How does a nanobody grip a surface that is both charged and greasy? The site on this target, small ribosomal subunit protein bS16 from Candidatus Andersenbacteria, mixes arginines with tyrosine rings, small polar side chains and loop backbone. A binder must cover the nonpolar parts while replacing the water it strips from the polar ones.

Target: MLRIRLQRRGKRGYATYRVVVADGHAPIKGRFIEDIGSYNPHTSTFSVDTEAVKNWMSKGVQPSDTVYNLLITNKIITGEKKALFTPKPKQAEPAPAK

Starting nanobody: QVQLVESGGGSVQAGGSLRLSCAASGKLLNYIWVGWFRQAPGKEREGVAALNKIDGAAYYADSVKGRFTVSLDNAKNTVYLQMNSLKPEDTALYYCAATDEEDIPPLPPGSYDYWGQGTQVTVSA

The predicted pose of the binder on its target:
């Protein structure tokens, strides 16, 4: 199953991430279908190919919870952020667990 | 000598509060997940709380929900565990753990790559 997720890059002590479309069962060692952006936690910079994100999501590819929240924060997609997980969420909204 | 360092443990009476801190040599908060774990004598290590540094999501074991809060101080790059309404059954060695894997189950110990040596929390009746 394909996912939009973060893959770690960068140097020891200075982690940065790529935003990639990859098989959820594949090893995380850089195997991916497409590299569509970046996230730098040191600068809080999130940059992604908006058309690629929307195109993959329209085909049913789901982002990880982390990427989903980043997409909303950066106004790439609209929706409600997945809230801080609570141990007993029995509300109408979906649980954050996958 | 320890890459992850917990602090803030100690002895307290039931109903009291403690705040644990988790720090590393400037590297801990570059990881995506920080988790808090505990191990009482004769028991298996169990997940207590976890925080995703990127999106701020937090997860808690049922046994501590409503009493414990995990948080991040961005200015100090430190993750805290605020423990309120402590009970004798909370007595344990508390560990902080971290991983740079993003898409993990947050409470199982096996999700985490880096571990501290632990800080003792003792709650008297």
């Amino acid at each position: 199953m394909l996912r939009i997720r973060l893959q770690r890059r960068g140097k020891r002590g200075y982690a940065t991430y790529r935003v990639v479309v990859a098989d959820g069962h594949a090893p995380i060692k850089g195997r991916f279908i497409e590299d569509i952006g970046s996230y730098n936690p040191h600068t809080s910079t999130f940059s992604v190919d908006t058309e690629a994100v929307k195109n993959w999501m329209s085909k049913g590819v789901q982002p990880s919870d982390t990427v989903y929240n980043l997409l909303i924060t950066n106004k790439i997609i609209t929706g409600e952020k997945k809230a801080l997980f609570t141990p007993k969420p029995k509300q109408a909204e979906p649980a954050p667990a996958k | 000598q320890v890459q992850l360092v917990e602090s803030g443990g100690g002895s307290v009476q039931a109903g009291g509060s403690l705040r644990l801190s988790c720090a590393a040599s400037g590297k801990l908060l570059n990881y995506i997940w920080v988790g808090w774990f505990r191990q009482a004598p004769g028991k298996e290590r169990e997940g207590v709380a976890a925080l995703n540094k990127i999106d701020g999501a937090a997860y808690y074991a049922d046994s501590v929900k409503g009493r414990f809060t995990v948080s991040l101080d961005n200015a100090k790059n430190t993750v805290y565990l605020q423990m309120n309404s402590l009970k004798p059954e909370d007595t344990a060695l508390y560990y902080c753990a971290a991983t740079d894997e993003e898409d993990i189950p947050p409470l199982p110990p096996g999700s985490y790559d880096y571990w501290g040596q632990g800080t003792q929390v003792t709650v008297s009746a």

Nothing here is measured at the bench: a model predicts every structure and every effect on binding. Each design mutates the reference, the best nanobody so far, beginning with a start that the model cannot place confidently. Numbering runs sequentially along each chain.

## Design 1: CDR2 and CDR3

What comes of I to L at position 54, A to R at 58 and E to H at 102?

Prediction: The design ranks worse, so the start remains the reference. Neither has a reliable pose, leaving no contacts to explain the difference.

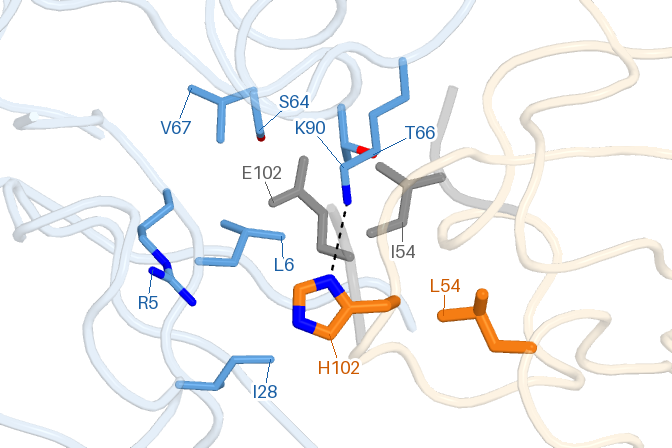
Mutations at 102 and 54 near target R5, L6, S64 and T66, with old side chains gray, new ones orange and target residues blue. Only one of the repeated predictions is pictured each time, with dashes for its possible hydrogen bonds; the discussion ignores those that don't recur across predictions.

## Design 2: Within CDR2

What about I to L at position 54, G to D at 56 and A to R at 58?

Prediction: This ranks better and becomes the reference. A pose now emerges. L54 nestles against target Y17, Y39, P41 and T66, and makes a backbone hydrogen bond to Y39. R58 pairs backbone to backbone with target A83 and leans on F85, while D56 only grazes target L84. Leucine plausibly suits that largely nonpolar patch, but no mutation earns the credit alone.

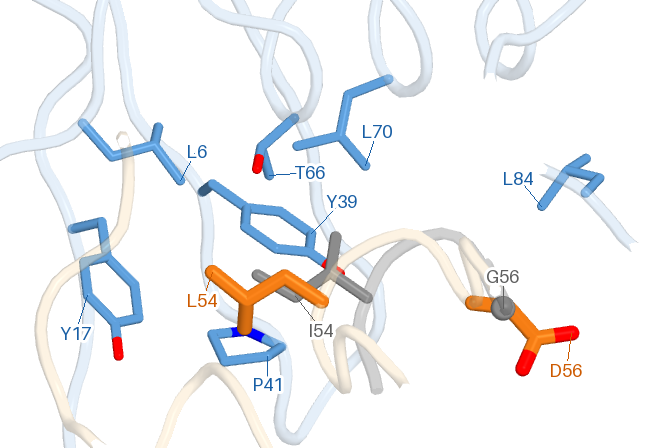
Mutations at 54 and 56 with target Y17, Y39, P41, T66 and L84.

## Design 3: Position 57

How does A to W at position 57 fare?

Prediction: It ranks worse and is dropped. A57 rests on target A83, and with tryptophan the pose becomes uncertain. The large ring may not fit where a methyl group does.

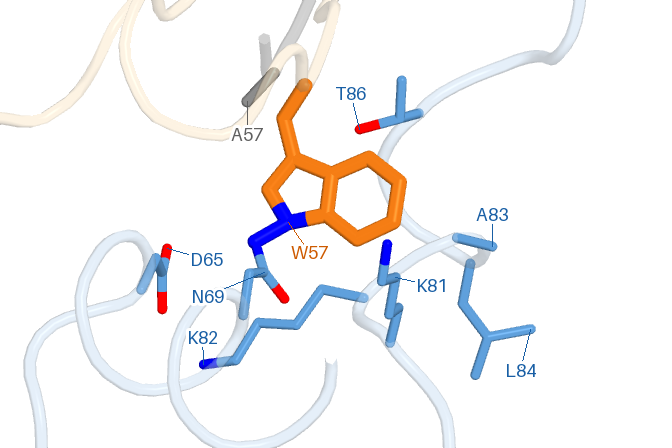
A to W at 57 beside target K82, A83 and L84.

## Design 4: Positions 57, 59 and 102

What follows from A to L at position 57, Y to N at 59 and E to G at 102?

Prediction: The design is far less likely to bind, by the model, and has no dependable pose. In the reference, A57 and Y59 touch target A83, and Y59 hydrogen-bonds to target D65. E102 lies against target L6 and T66, hydrogen-bonding to S64 and T66. Any of the three changes could be responsible.

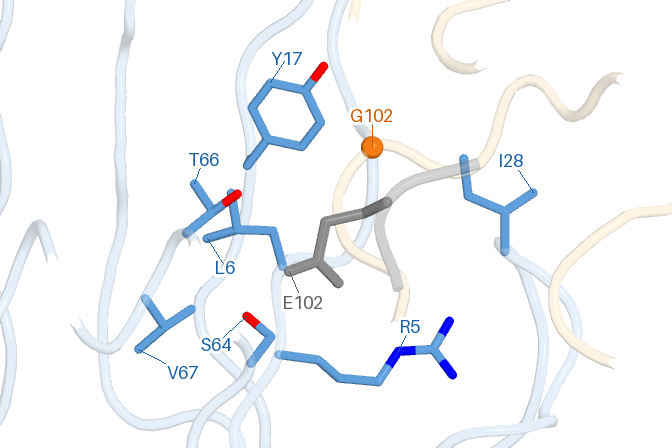
E to G at 102 near target L6, S64 and T66.

## Design 5: CDR1 and CDR3

And N to T at position 30 with D to G at 103?

Prediction: Predicted binding is greatly reduced, and the model no longer settles on a pose. The reference's N30 hydrogen-bonds to target R8, while D103 forms a salt bridge with target R3 and touches S64. Glycine cannot pair with arginine, though threonine may share the blame.

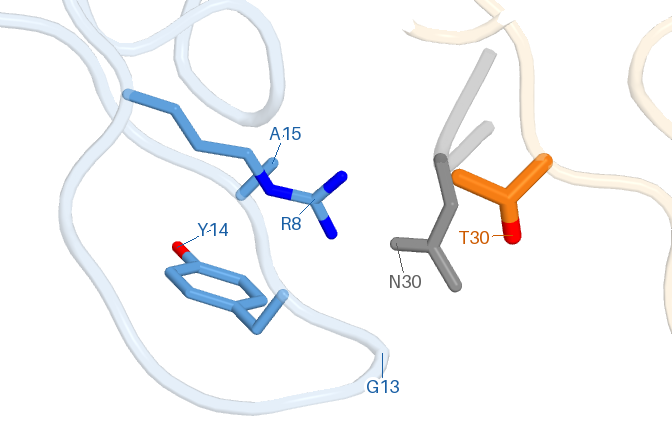
N to T at 30, overlaid on the reference pose, near target R8 and G13.

## Design 6: Position 32

What does I to F at position 32 do?

Prediction: It ranks far worse. I32 sits against target Y17, and phenylalanine leaves no convincing pose. Both side chains are hydrophobic, so the trouble is probably size or shape.

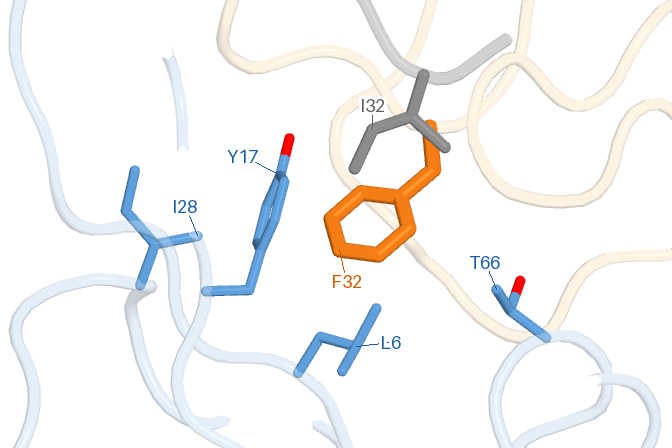
I to F at 32 beside target L6, Y17 and I28.

## Design 7: Positions 58 and 103

How about R to Y at position 58 and D to T at 103?

Prediction: The model finds binding much less likely and cannot place the nanobody reliably. R58's bond to target A83 uses backbone, which tyrosine could in principle supply too. Neutral threonine cannot preserve D103's salt bridge to target R3, a plausible but unisolated cause.

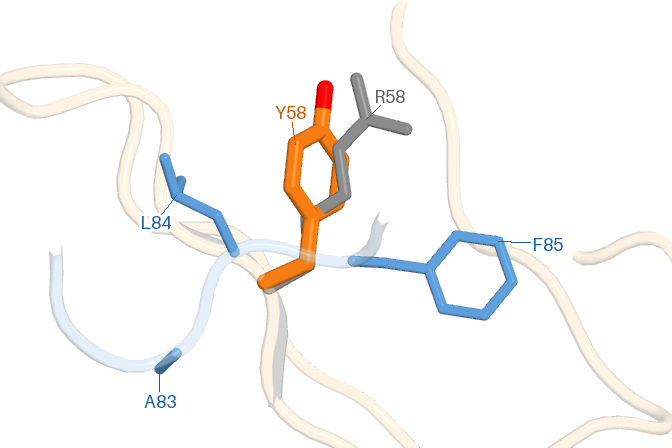
R to Y at 58, overlaid on the reference pose, with target A83, L84 and F85.

## Design 8: Positions 54 and 59

What happens with L to T at position 54 and Y to H at 59?

Prediction: The pair ranks far worse, with an unresolved pose. Threonine offers less nonpolar surface to target Y17, Y39 and P41, and histidine may not reach target D65 as Y59 does. Either could matter.

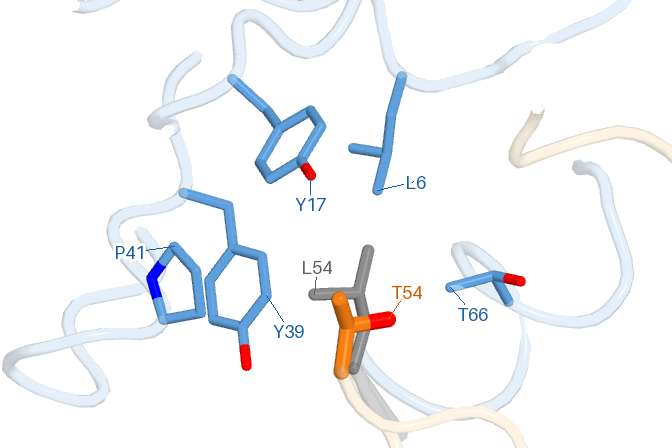
L to T at 54, overlaid on the reference pose, among target Y17, Y39 and P41.

## Design 9: Position 100

Where does D to Y at position 100 lead?

Prediction: Predicted binding is sharply reduced, and confidence in the pose goes with it. D100 forms a salt bridge with target R8. Tyrosine removes the charge and adds bulk, and this single mutation cannot tell those effects apart.

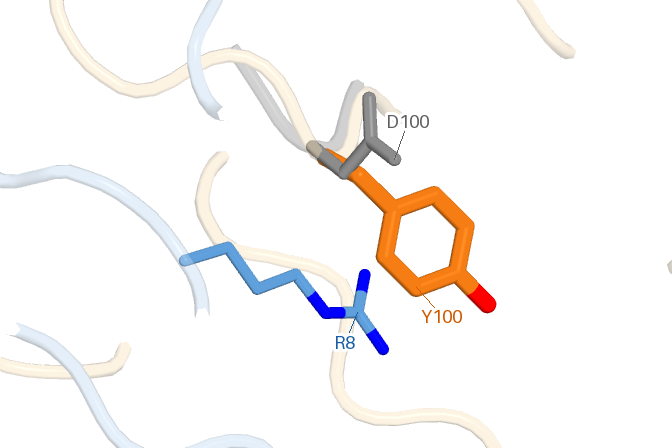
D to Y at 100, overlaid on the reference pose, beside target R8.

## Design 10: Positions 30 and 102

What of N to Y at position 30 with E to S at 102?

Prediction: This ranks far worse and lacks a trustworthy pose. A ring may crowd the spot where N30 meets target R8, and serine may be too short to reproduce E102's bonds to target S64 and T66.

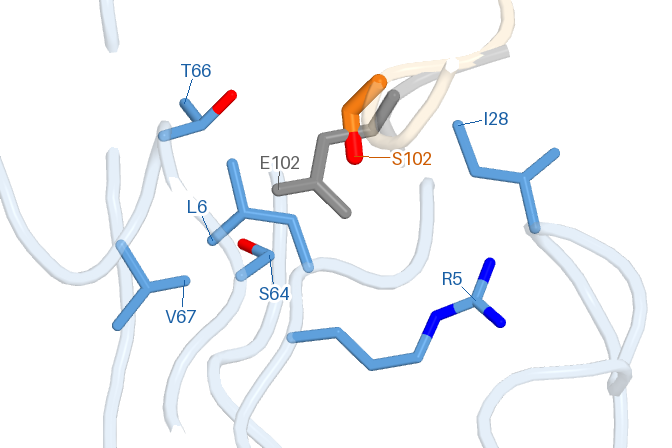
E to S at 102, overlaid on the reference pose, near target L6, S64 and T66.

## Design 11: Amides and acids

How does the model treat N to D at position 52, D to E at 100 and E to Q at 102?

Prediction: Binding becomes far less likely, by the model, with no clear pose. Each swap looks mild, but all touch polar contacts: N52 with target T66, D100 with target R8, and E102 with target S64 and T66. Such bonds depend on reach and on matching donors to acceptors, which may explain the sensitivity.

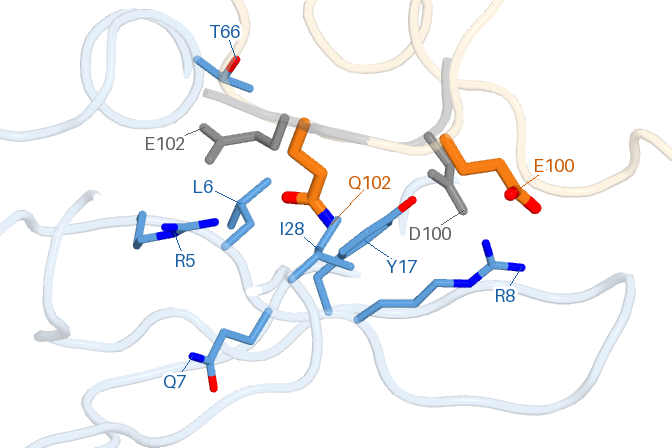
Mutations at 102 and 100, overlaid on the reference pose, near target L6, R8 and T66.

## Design 12: Across the loops

What results from N to Y at position 30, Y to K at 59 and E to R at 102?

Prediction: The design ranks far worse, its placement uncertain. It changes the partners of target R8, D65, S64 and T66 at once. Added positive charge may also sit poorly on an arginine-rich surface. Design 2 is still the reference.

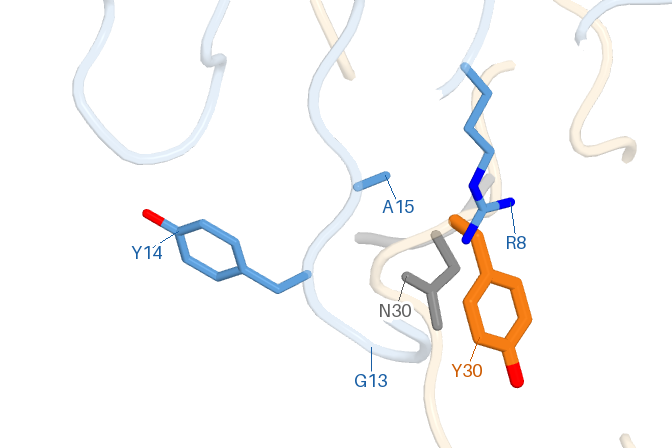
N to Y at 30, overlaid on the reference pose, near target R8, G13 and Y14.

## Design 13: Within CDR1

What is the effect of K to T at position 27 and N to D at 30?

Prediction: Predicted binding is improved, and both mutations carry forward. K27 has no lasting contact, whereas T27 touches target R12. D30 turns N30's hydrogen bond with target R8 into a salt bridge, lies against R8 and R12, and bonds to the backbone of target G13. Trading a positive charge for a negative one likely suits this basic loop, though the two contributions are not separated.

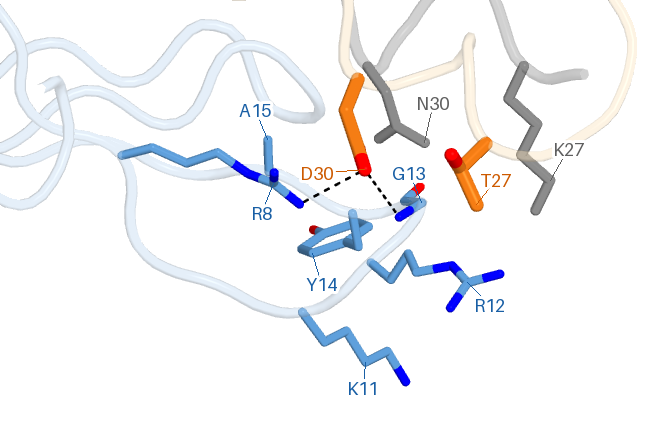
Mutations at 30 and 27 with target R8, K11, R12 and G13.

## Design 14: Positions 55 and 59

What about D to S at position 55 and Y to Q at 59?

Prediction: It ranks far worse and is set aside. S55 keeps D55's contact with target T66 but loses both packing and a hydrogen bond with N69. Q59 only brushes target A83 and T86, where Y59 lies against A83. Elsewhere, binder K65 leaves target F85, and E102 gains a backbone bond to target T66, apparently too little to compensate.

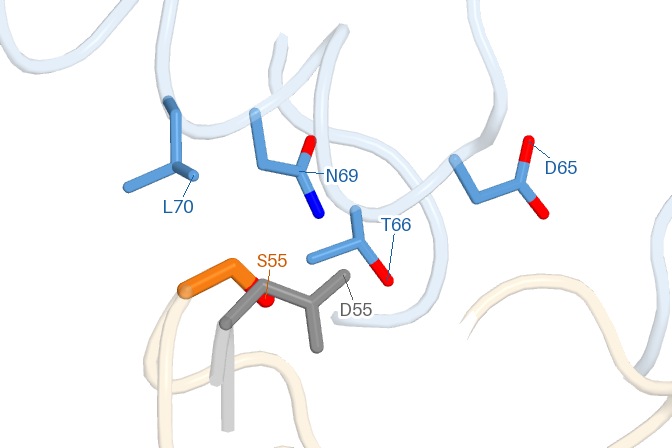
D to S at 55 near target T66 and N69.

## Design 15: Position 102

How does E to H at position 102 fare alone?

Prediction: It is more likely to bind, by the model, and becomes the reference. H102 keeps the packing on target L6 and T66 and the hydrogen bond to S64. It gives up the bond to T66, but touches target R5 and bonds to L6's backbone. Meanwhile, binder R58 replaces binder K65 against target F85. A polar ring seems to suit this spot better than an acid. Design 1 also carried this mutation and ranked worse, so its value may depend on the rest of the interface.

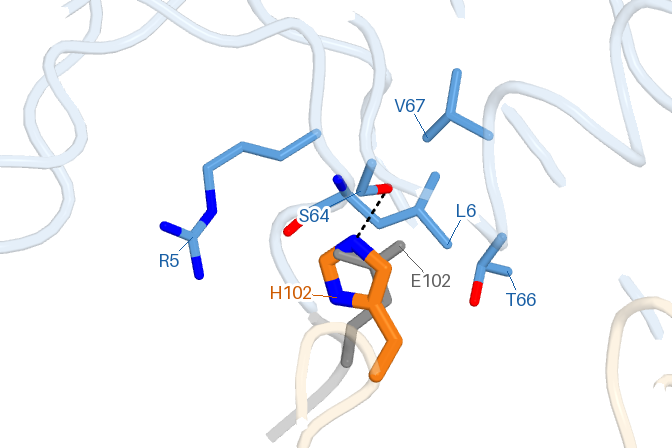
E to H at 102 among target R5, L6, S64 and T66.

## Design 16: Positions 29 and 108

What comes of L to N at position 29 and P to R at 108?

Prediction: The design ranks better, and both mutations stay. L29 has no persistent contact, while N29 hydrogen-bonds to the backbone of target G13 and rests on H42. Position 108 makes no stable target contact before or after. The contacts point to asparagine, but an indirect effect of arginine remains possible.

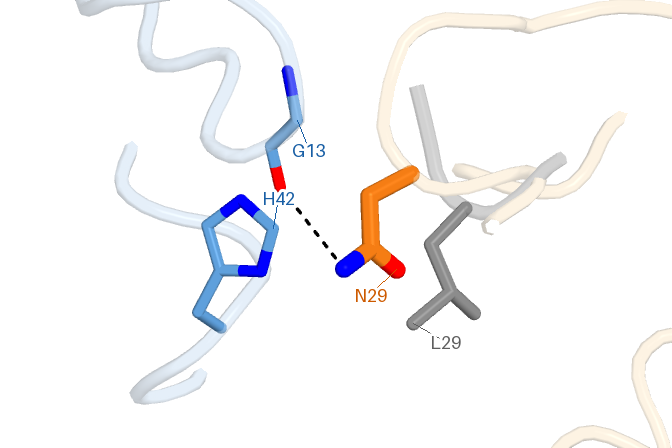
L to N at 29 beside target G13 and H42.

## What the predictions favor

Design 16 is the best overall, combining the mutations of designs 2, 13, 15 and 16. It ranks far better than the start, with a confidently modelled interface.

Final nanobody: QVQLVESGGGSVQAGGSLRLSCAASGTLNDYIWVGWFRQAPGKEREGVAALNKLDDARYYADSVKGRFTVSLDNAKNTVYLQMNSLKPEDTALYYCAATDEHDIPPLRPGSYDYWGQGTQVTVSA

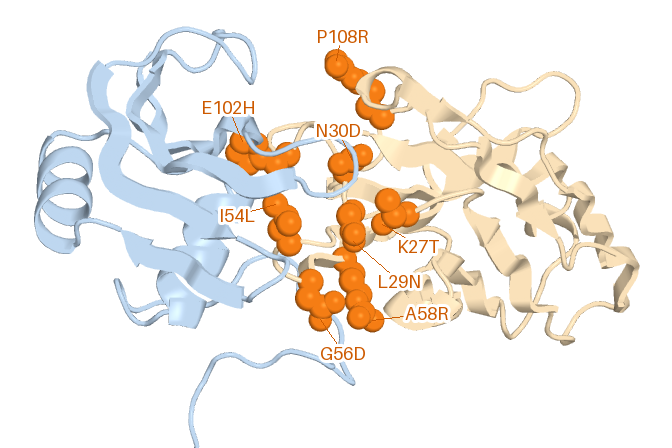
The final complex, target pale blue and binder pale orange, with side chains that differ from the start as orange spheres.

The predictions favor aliphatic side chains, I32 and L54, against target Y17, with L54 also covering Y39 and P41. Acids meet the target's arginines: D30 at R8 and D103 at R3. D100 is worth keeping too, although its salt bridge is not among the final contacts.

Polar side chains supply hydrogen bonds: N29 to target G13, N52 to target T66, D55 to target N69, and H102 to target L6 and S64. Small A57, the backbone of R58 and aromatic Y59 hold target A83, while framework Y60 rests on target F85.

The clearest things to avoid, each tested alone, are phenylalanine at 32, tryptophan at 57 and tyrosine at 100. Replacing Y59 or D103 also accompanies a large predicted loss every time, though always alongside other mutations.